# Side-chain edits in a minibinder for a Faecalicoccus winged helix-turn-helix protein

The target is a winged helix-turn-helix domain-containing protein from Faecalicoccus, possibly one domain of it.

Target sequence: MTQATKLLEYLKEHGAITEKQALSYLKIKRLSARIHDLRELGYEIETVYKTGENEYGKHRYVDKYRLKGEYK

Starting binder sequence: MTFQELLDAILAWVDNPRDPSPLLDRIEQNVDQMSRRAKQLALHFLNMAERSGRASPRSRRLIDRIRRIIASQ

All structures are predicted, and every binding outcome is computed from them rather than measured.

1. M48D has a strongly negative predicted effect relative to the starting design, which serves as the first template. Met48, in binder helix 3, rests against target Asp37, Glu40 and Leu41, whereas the variant cannot be placed reliably on the target. Aspartate probably gives up nonpolar contact while bringing a negative charge beside two acidic residues.

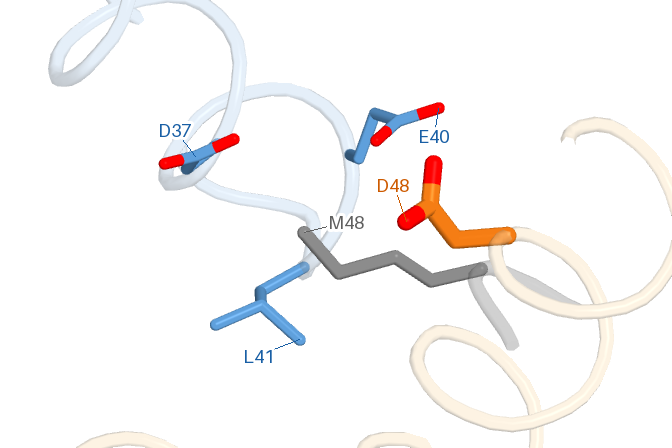
M48D laid onto the template pose near target Asp37, Glu40 and Leu41, with the old side chain gray, the new one orange and target residues blue. Only one of the repeated predictions is pictured each time, with dashes for its possible hydrogen bonds; a bond that most other predictions lack is treated as absent in the text.

2. H44F underperforms by a wide margin in silico. His44, also in helix 3, hydrogen-bonds to the backbone of target Glu40 and lies against target Leu41 and Gly42. With phenylalanine, no dependable complex emerges, perhaps because a larger, nonpolar ring suits this exposed target backbone poorly.

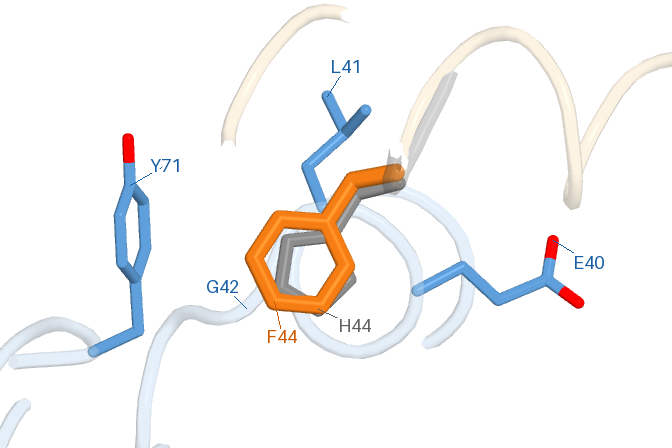
H44F with target Glu40, Leu41, Gly42 and Tyr71.

3. For R51E, the predicted effect is sharply negative. Arg51 of helix 3 forms a salt bridge with target Glu40, and the variant's binding mode is uncertain. Reversing the charge presumably turns attraction into repulsion.

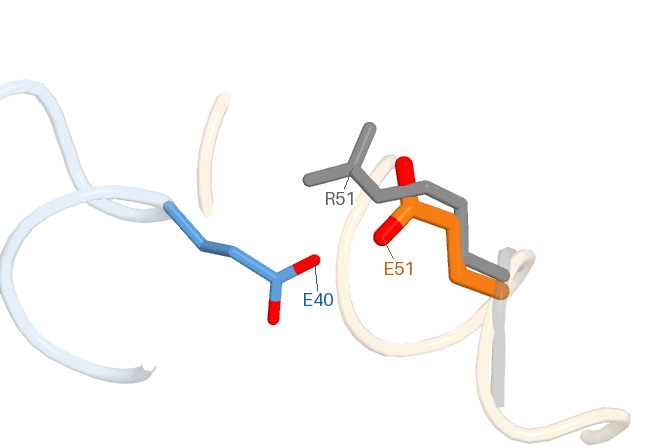
R51E overlaid on the template pose beside target Glu40.

4. L7M substantially underperforms the template in silico. Leu7, in binder helix 1, sits against target Leu8, while the methionine variant finds no convincing placement. Both side chains are hydrophobic, so shape may matter, but the contacts leave the size of the loss unexplained.

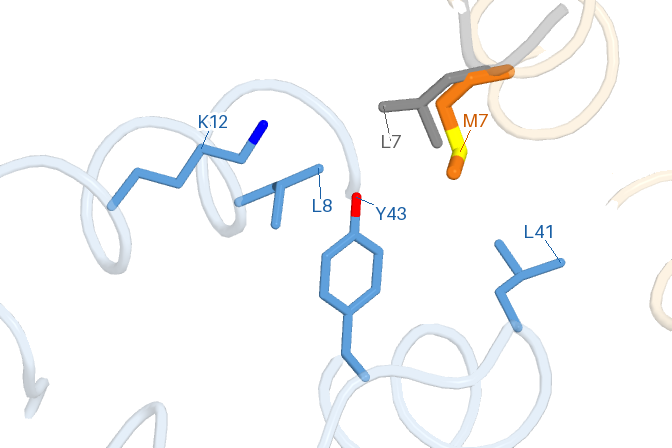
L7M with target Leu8, Lys12, Leu41 and Tyr43.

5. The predicted effect of L41A is markedly negative. The binder's Leu41, in helix 3, contacts the target's Leu41 and Tyr71. Alanine yields no reliable complex, probably because a methyl group cannot fill the space between these residues.

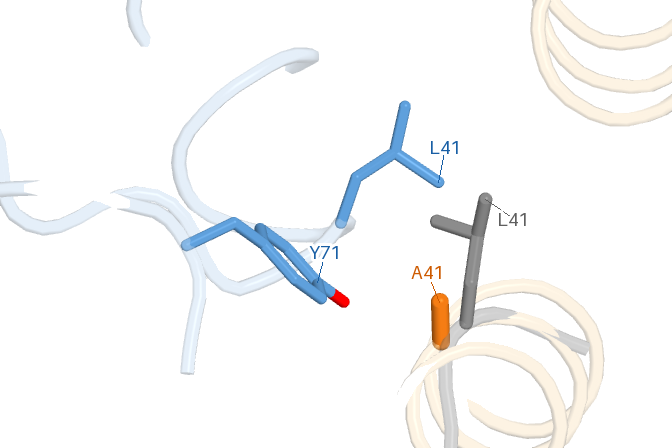
Binder edit L41A superimposed on the template pose, with target Leu41 and Tyr71.

6. L11M falls far short of the template in silico. Leu11 of helix 1 nestles against target Ala4 and Thr5, and the variant has no well-defined position on the target. This surface may suit a compact, branched side chain better than a long, flexible one.

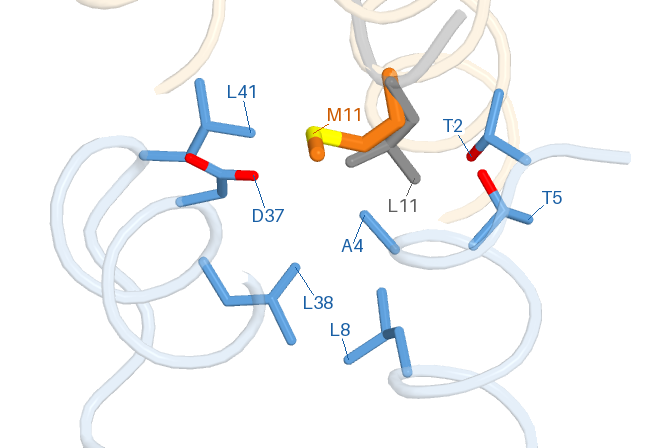
L11M with nearby target residues, including Ala4, Thr5 and Leu8.

7. L11M combined with F45H has a large negative predicted effect. In the template, Leu11 contacts target Ala4 and Thr5, while Phe45 of helix 3 only grazes target Leu41. No trustworthy complex is obtained. Since L11M alone does the same, the contribution of histidine is unknown.

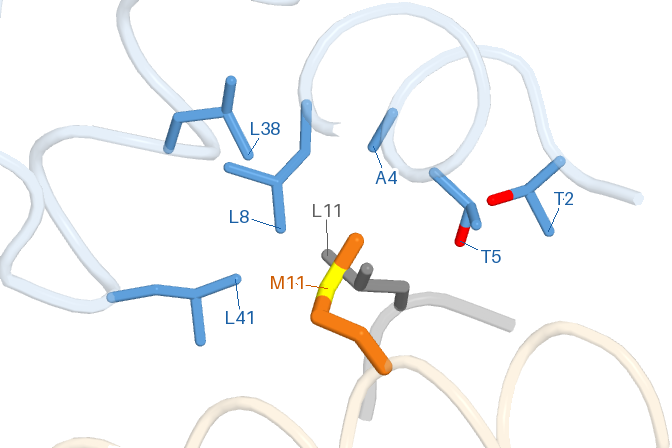
The L11M edit of the double variant, with target residues including Ala4, Thr5 and Leu8.

8. D15N underperforms heavily in silico. Asp15 of helix 1 touches target Thr2 and hydrogen-bonds to the backbone of target Gln3, at the start of a helix. Asparagine is similar in size, yet leaves the binding mode unresolved. A carboxylate may be preferred because the free backbone NH groups at a helix's beginning favor negative charge.

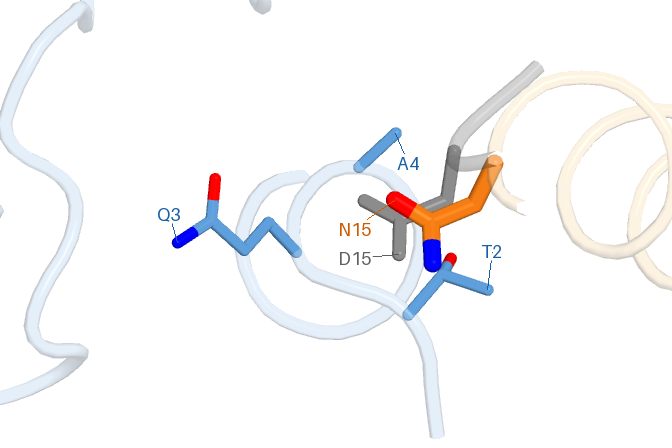
D15N with target Thr2, Gln3 and Ala4.

9. With V14T, the predicted effect is strongly negative. Val14 of helix 1 packs against target Asp37, whereas threonine only brushes target Ala4 and Asp37. Binder Leu41 gains a backbone hydrogen bond to target Tyr71, and binder His44 gains contact with that ring, but neither compensates. Exchanging a methyl for a hydroxyl plausibly weakens a close nonpolar fit.

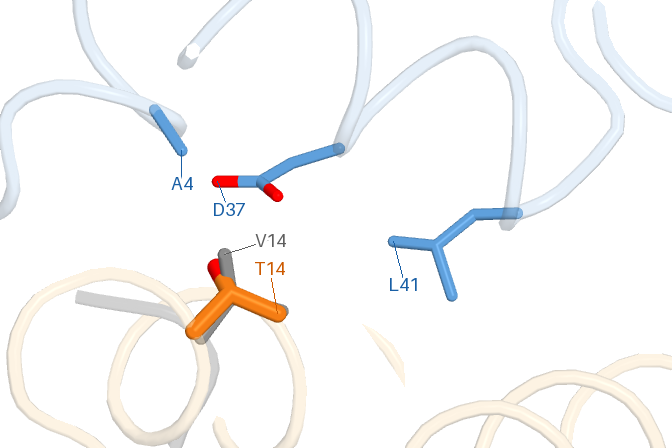
V14T with target Ala4, Asp37 and Leu41.

10. Q40W together with F45Q greatly underperforms in silico. Both positions lie in helix 3 and make only marginal contact, Gln40 with target Tyr71 and Lys72, and Phe45 with target Leu41. The variant cannot be positioned with confidence. Tryptophan may crowd the interface, or losing phenylalanine may loosen the binder's fold, but the edits cannot be separated.

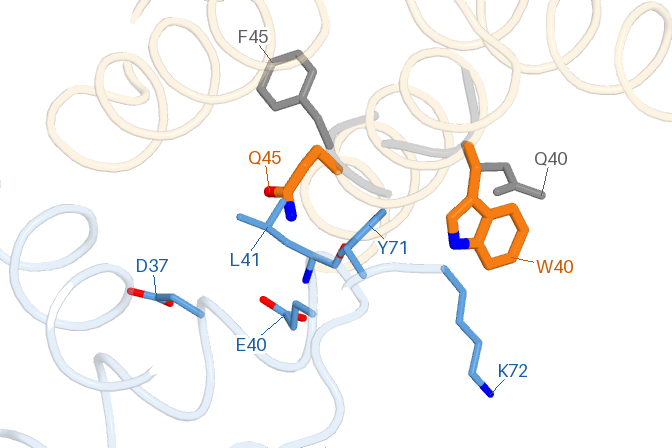
Q40W and F45Q laid onto the template pose, with target residues including Leu41, Tyr71 and Lys72.

11. L7F is predicted to have a large negative effect. Where binder Leu7 meets target Leu8, phenylalanine, like methionine, gives no credible complex. The rigid ring may fit poorly, and hydrophobicity alone appears insufficient here.

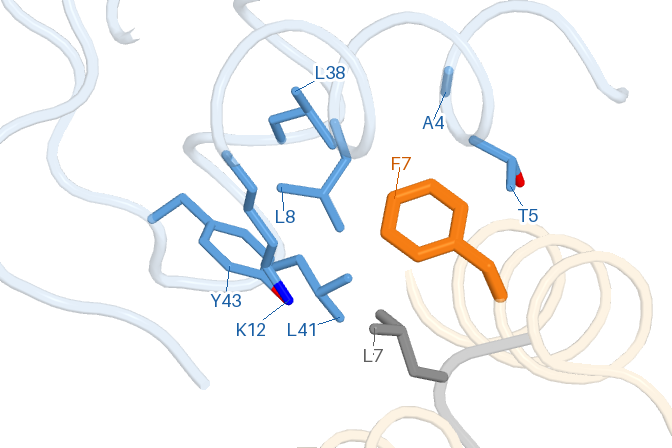
L7F with surrounding target residues, including Leu8, Leu41 and Tyr43.

12. R37L outperforms the template in silico. Arg37 of helix 3 makes only glancing contact with target Tyr71 and Lys72, whereas leucine settles against Lys72. It probably complements the hydrocarbon part of the lysine while removing a nearby positive charge. This variant becomes the template.

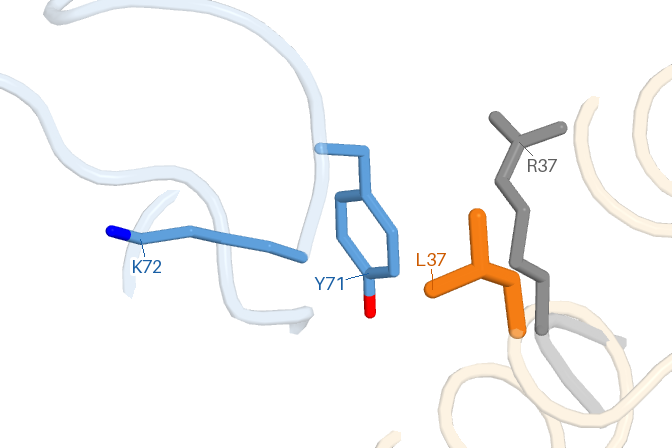
R37L with target Tyr71 and Lys72.

13. L7Q with A12G leaves predicted performance essentially unchanged. In the current template, Leu7 contacts target Leu8 and Tyr43; glutamine keeps the former contact and hydrogen-bonds to the latter. Position 12 of helix 1 skims target Thr2 as either alanine or glycine. Binder Asp15 adds contact with target Gln3 and a hydrogen bond to the target Ala4 backbone, while the two chains' Leu41 residues separate. Gains and losses may cancel, and neither edit is retained.

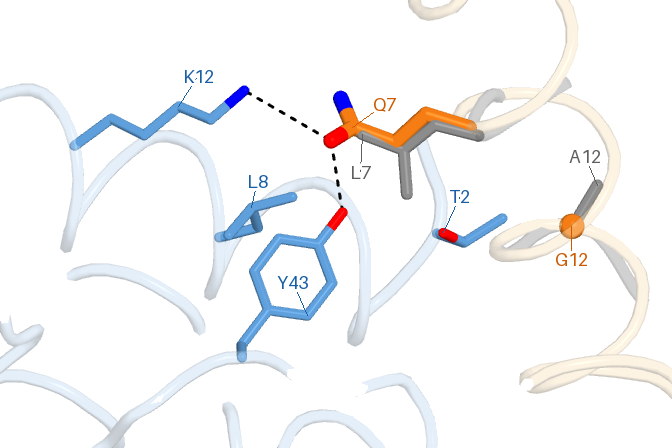
L7Q and A12G with target Thr2, Leu8, Lys12 and Tyr43.

14. I10A underperforms severely in silico. Ile10 of helix 1 leans on target Leu41, and with alanine the complex is no longer reliably modelled. As in L41A, shortening a side chain beside this target leucine probably leaves a gap.

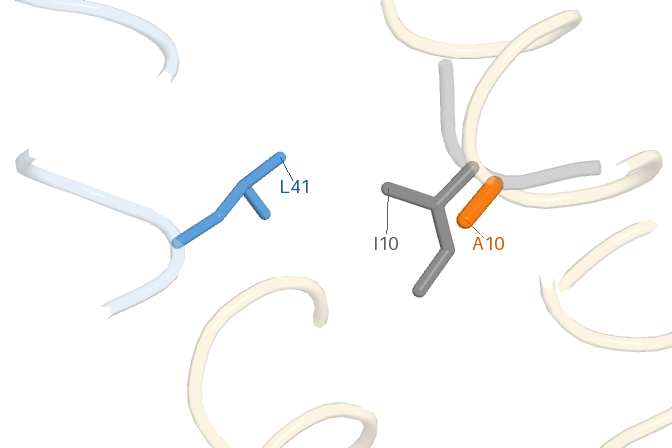
I10A overlaid on the template pose beside target Leu41.

15. The predicted effect of M48Y is positive. Like methionine, tyrosine contacts target Asp37 and Glu40; it gives up target Leu41 but hydrogen-bonds to Asp37. A neutral donor with a broad ring appears well suited to this acidic patch. The gain comes despite lost contacts between binder Leu7 and target Tyr43 and between the two Leu41 residues, and the loss of binder His44's hydrogen bond to the target Glu40 backbone. M48Y joins R37L in the template.

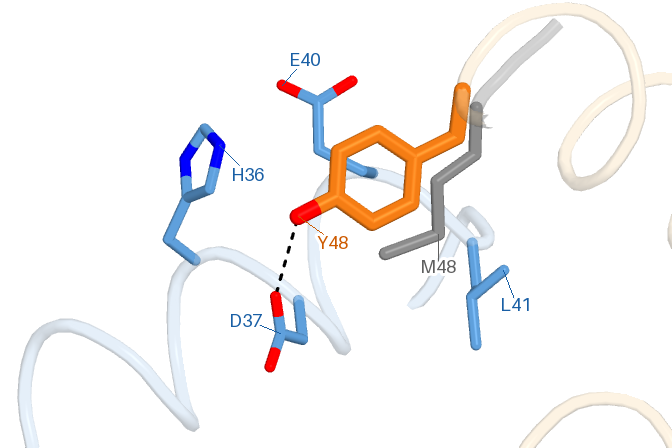
M48Y with target His36, Asp37, Glu40 and Leu41.

16. Q40R paired with H44N outperforms the template in silico. Binder Gln40 scarcely reaches target Tyr71 and Lys72, but arginine lies along Lys72 and hydrogen-bonds to its backbone. His44 contacts target Leu41 and Gly42; asparagine keeps the Leu41 contact and hydrogen-bonds to that residue's backbone and to target Tyr71. The added polar contacts probably explain the gain, although neither edit can be credited alone. Both are carried forward.

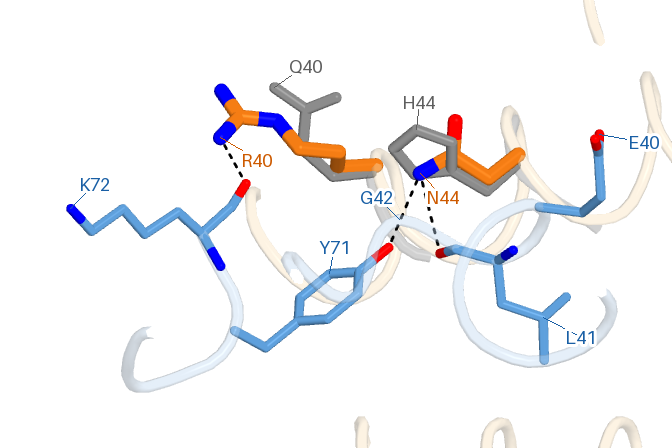
Q40R and H44N with target Glu40, Leu41, Gly42, Tyr71 and Lys72.

17. For D15E, the predicted effect is about neutral. Glutamate preserves aspartate's contact with target Thr2 and its hydrogen bond to the target Gln3 backbone, and also packs against Gln3. Binder Arg40 gains contact with target Tyr71. Alongside D15N, this suggests that charge matters more than length here. The template keeps Asp15.

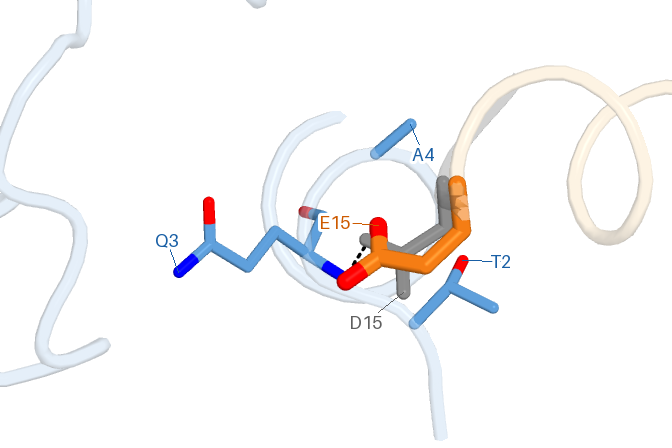
D15E with target Thr2, Gln3 and Ala4.

18. V14Y considerably underperforms in silico. Tyrosine retains valine's contact with target Asp37, hydrogen-bonds to its backbone and reaches target Leu41. Binder Arg40 gains contact with target Tyr71 and the two Leu41 residues meet again, but binder Leu37 loses target Tyr71 and binder Tyr48 loses target His36. The bulky ring may shift helix 3 relative to the target, although the contacts alone do not account for so large a loss.

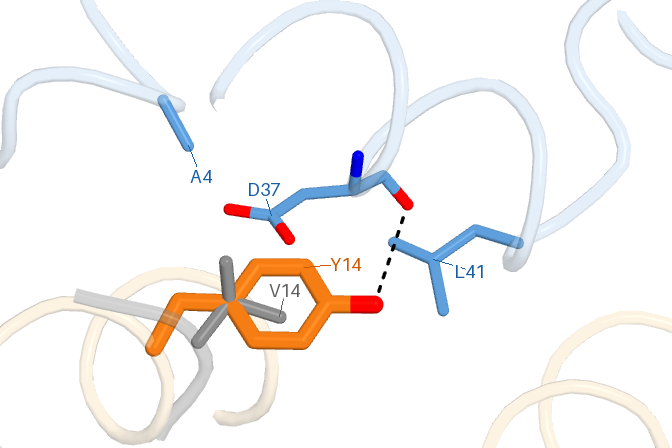
V14Y with target Ala4, Asp37 and Leu41.

The best design overall is variant 16, which carries R37L, Q40R, H44N and M48Y. It far outperforms the starting design in silico, and its interface is predicted with confidence.

Final binder sequence: MTFQELLDAILAWVDNPRDPSPLLDRIEQNVDQMSRLAKRLALNFLNYAERSGRASPRSRRLIDRIRRIIASQ

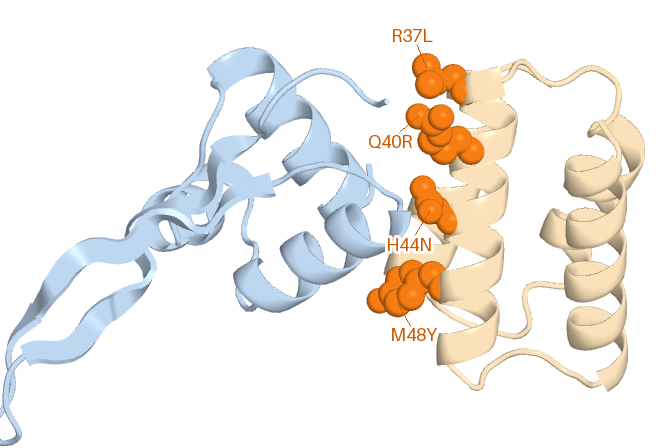
The final complex, with the target pale blue, the binder pale orange and side chains that differ from the start shown as orange spheres.

The predictions favor a closely fitted nonpolar center. Binder Leu7, Ile10, Leu11 and Val14 cover target Leu8, Leu41, Ala4, Thr5 and Asp37, while binder Phe3, Leu37 and Leu41 meet target Tyr71. Around this center, they favor an acidic residue at binder position 15 for the target Gln3 backbone, tyrosine at 48 for target Asp37, and arginine at 51 for target Glu40. Near target Leu41, Tyr71 and Lys72, they favor the hydrogen-bonding pair of binder Arg40 and Asn44, with leucine preferred to arginine at binder position 37.

On the binder, the predictions disfavor acidic residues at 48 or 51, asparagine at 15, phenylalanine at 44, alanine at 10 or 41, methionine at 11, and a polar or bulky replacement for Val14. Position 7 fares poorly with methionine or phenylalanine, although glutamine is tolerated alongside A12G in a later template. Additional contacts do not by themselves improve predicted binding, and the favored edits all lie on helix 3, leaving helix 1 as it began.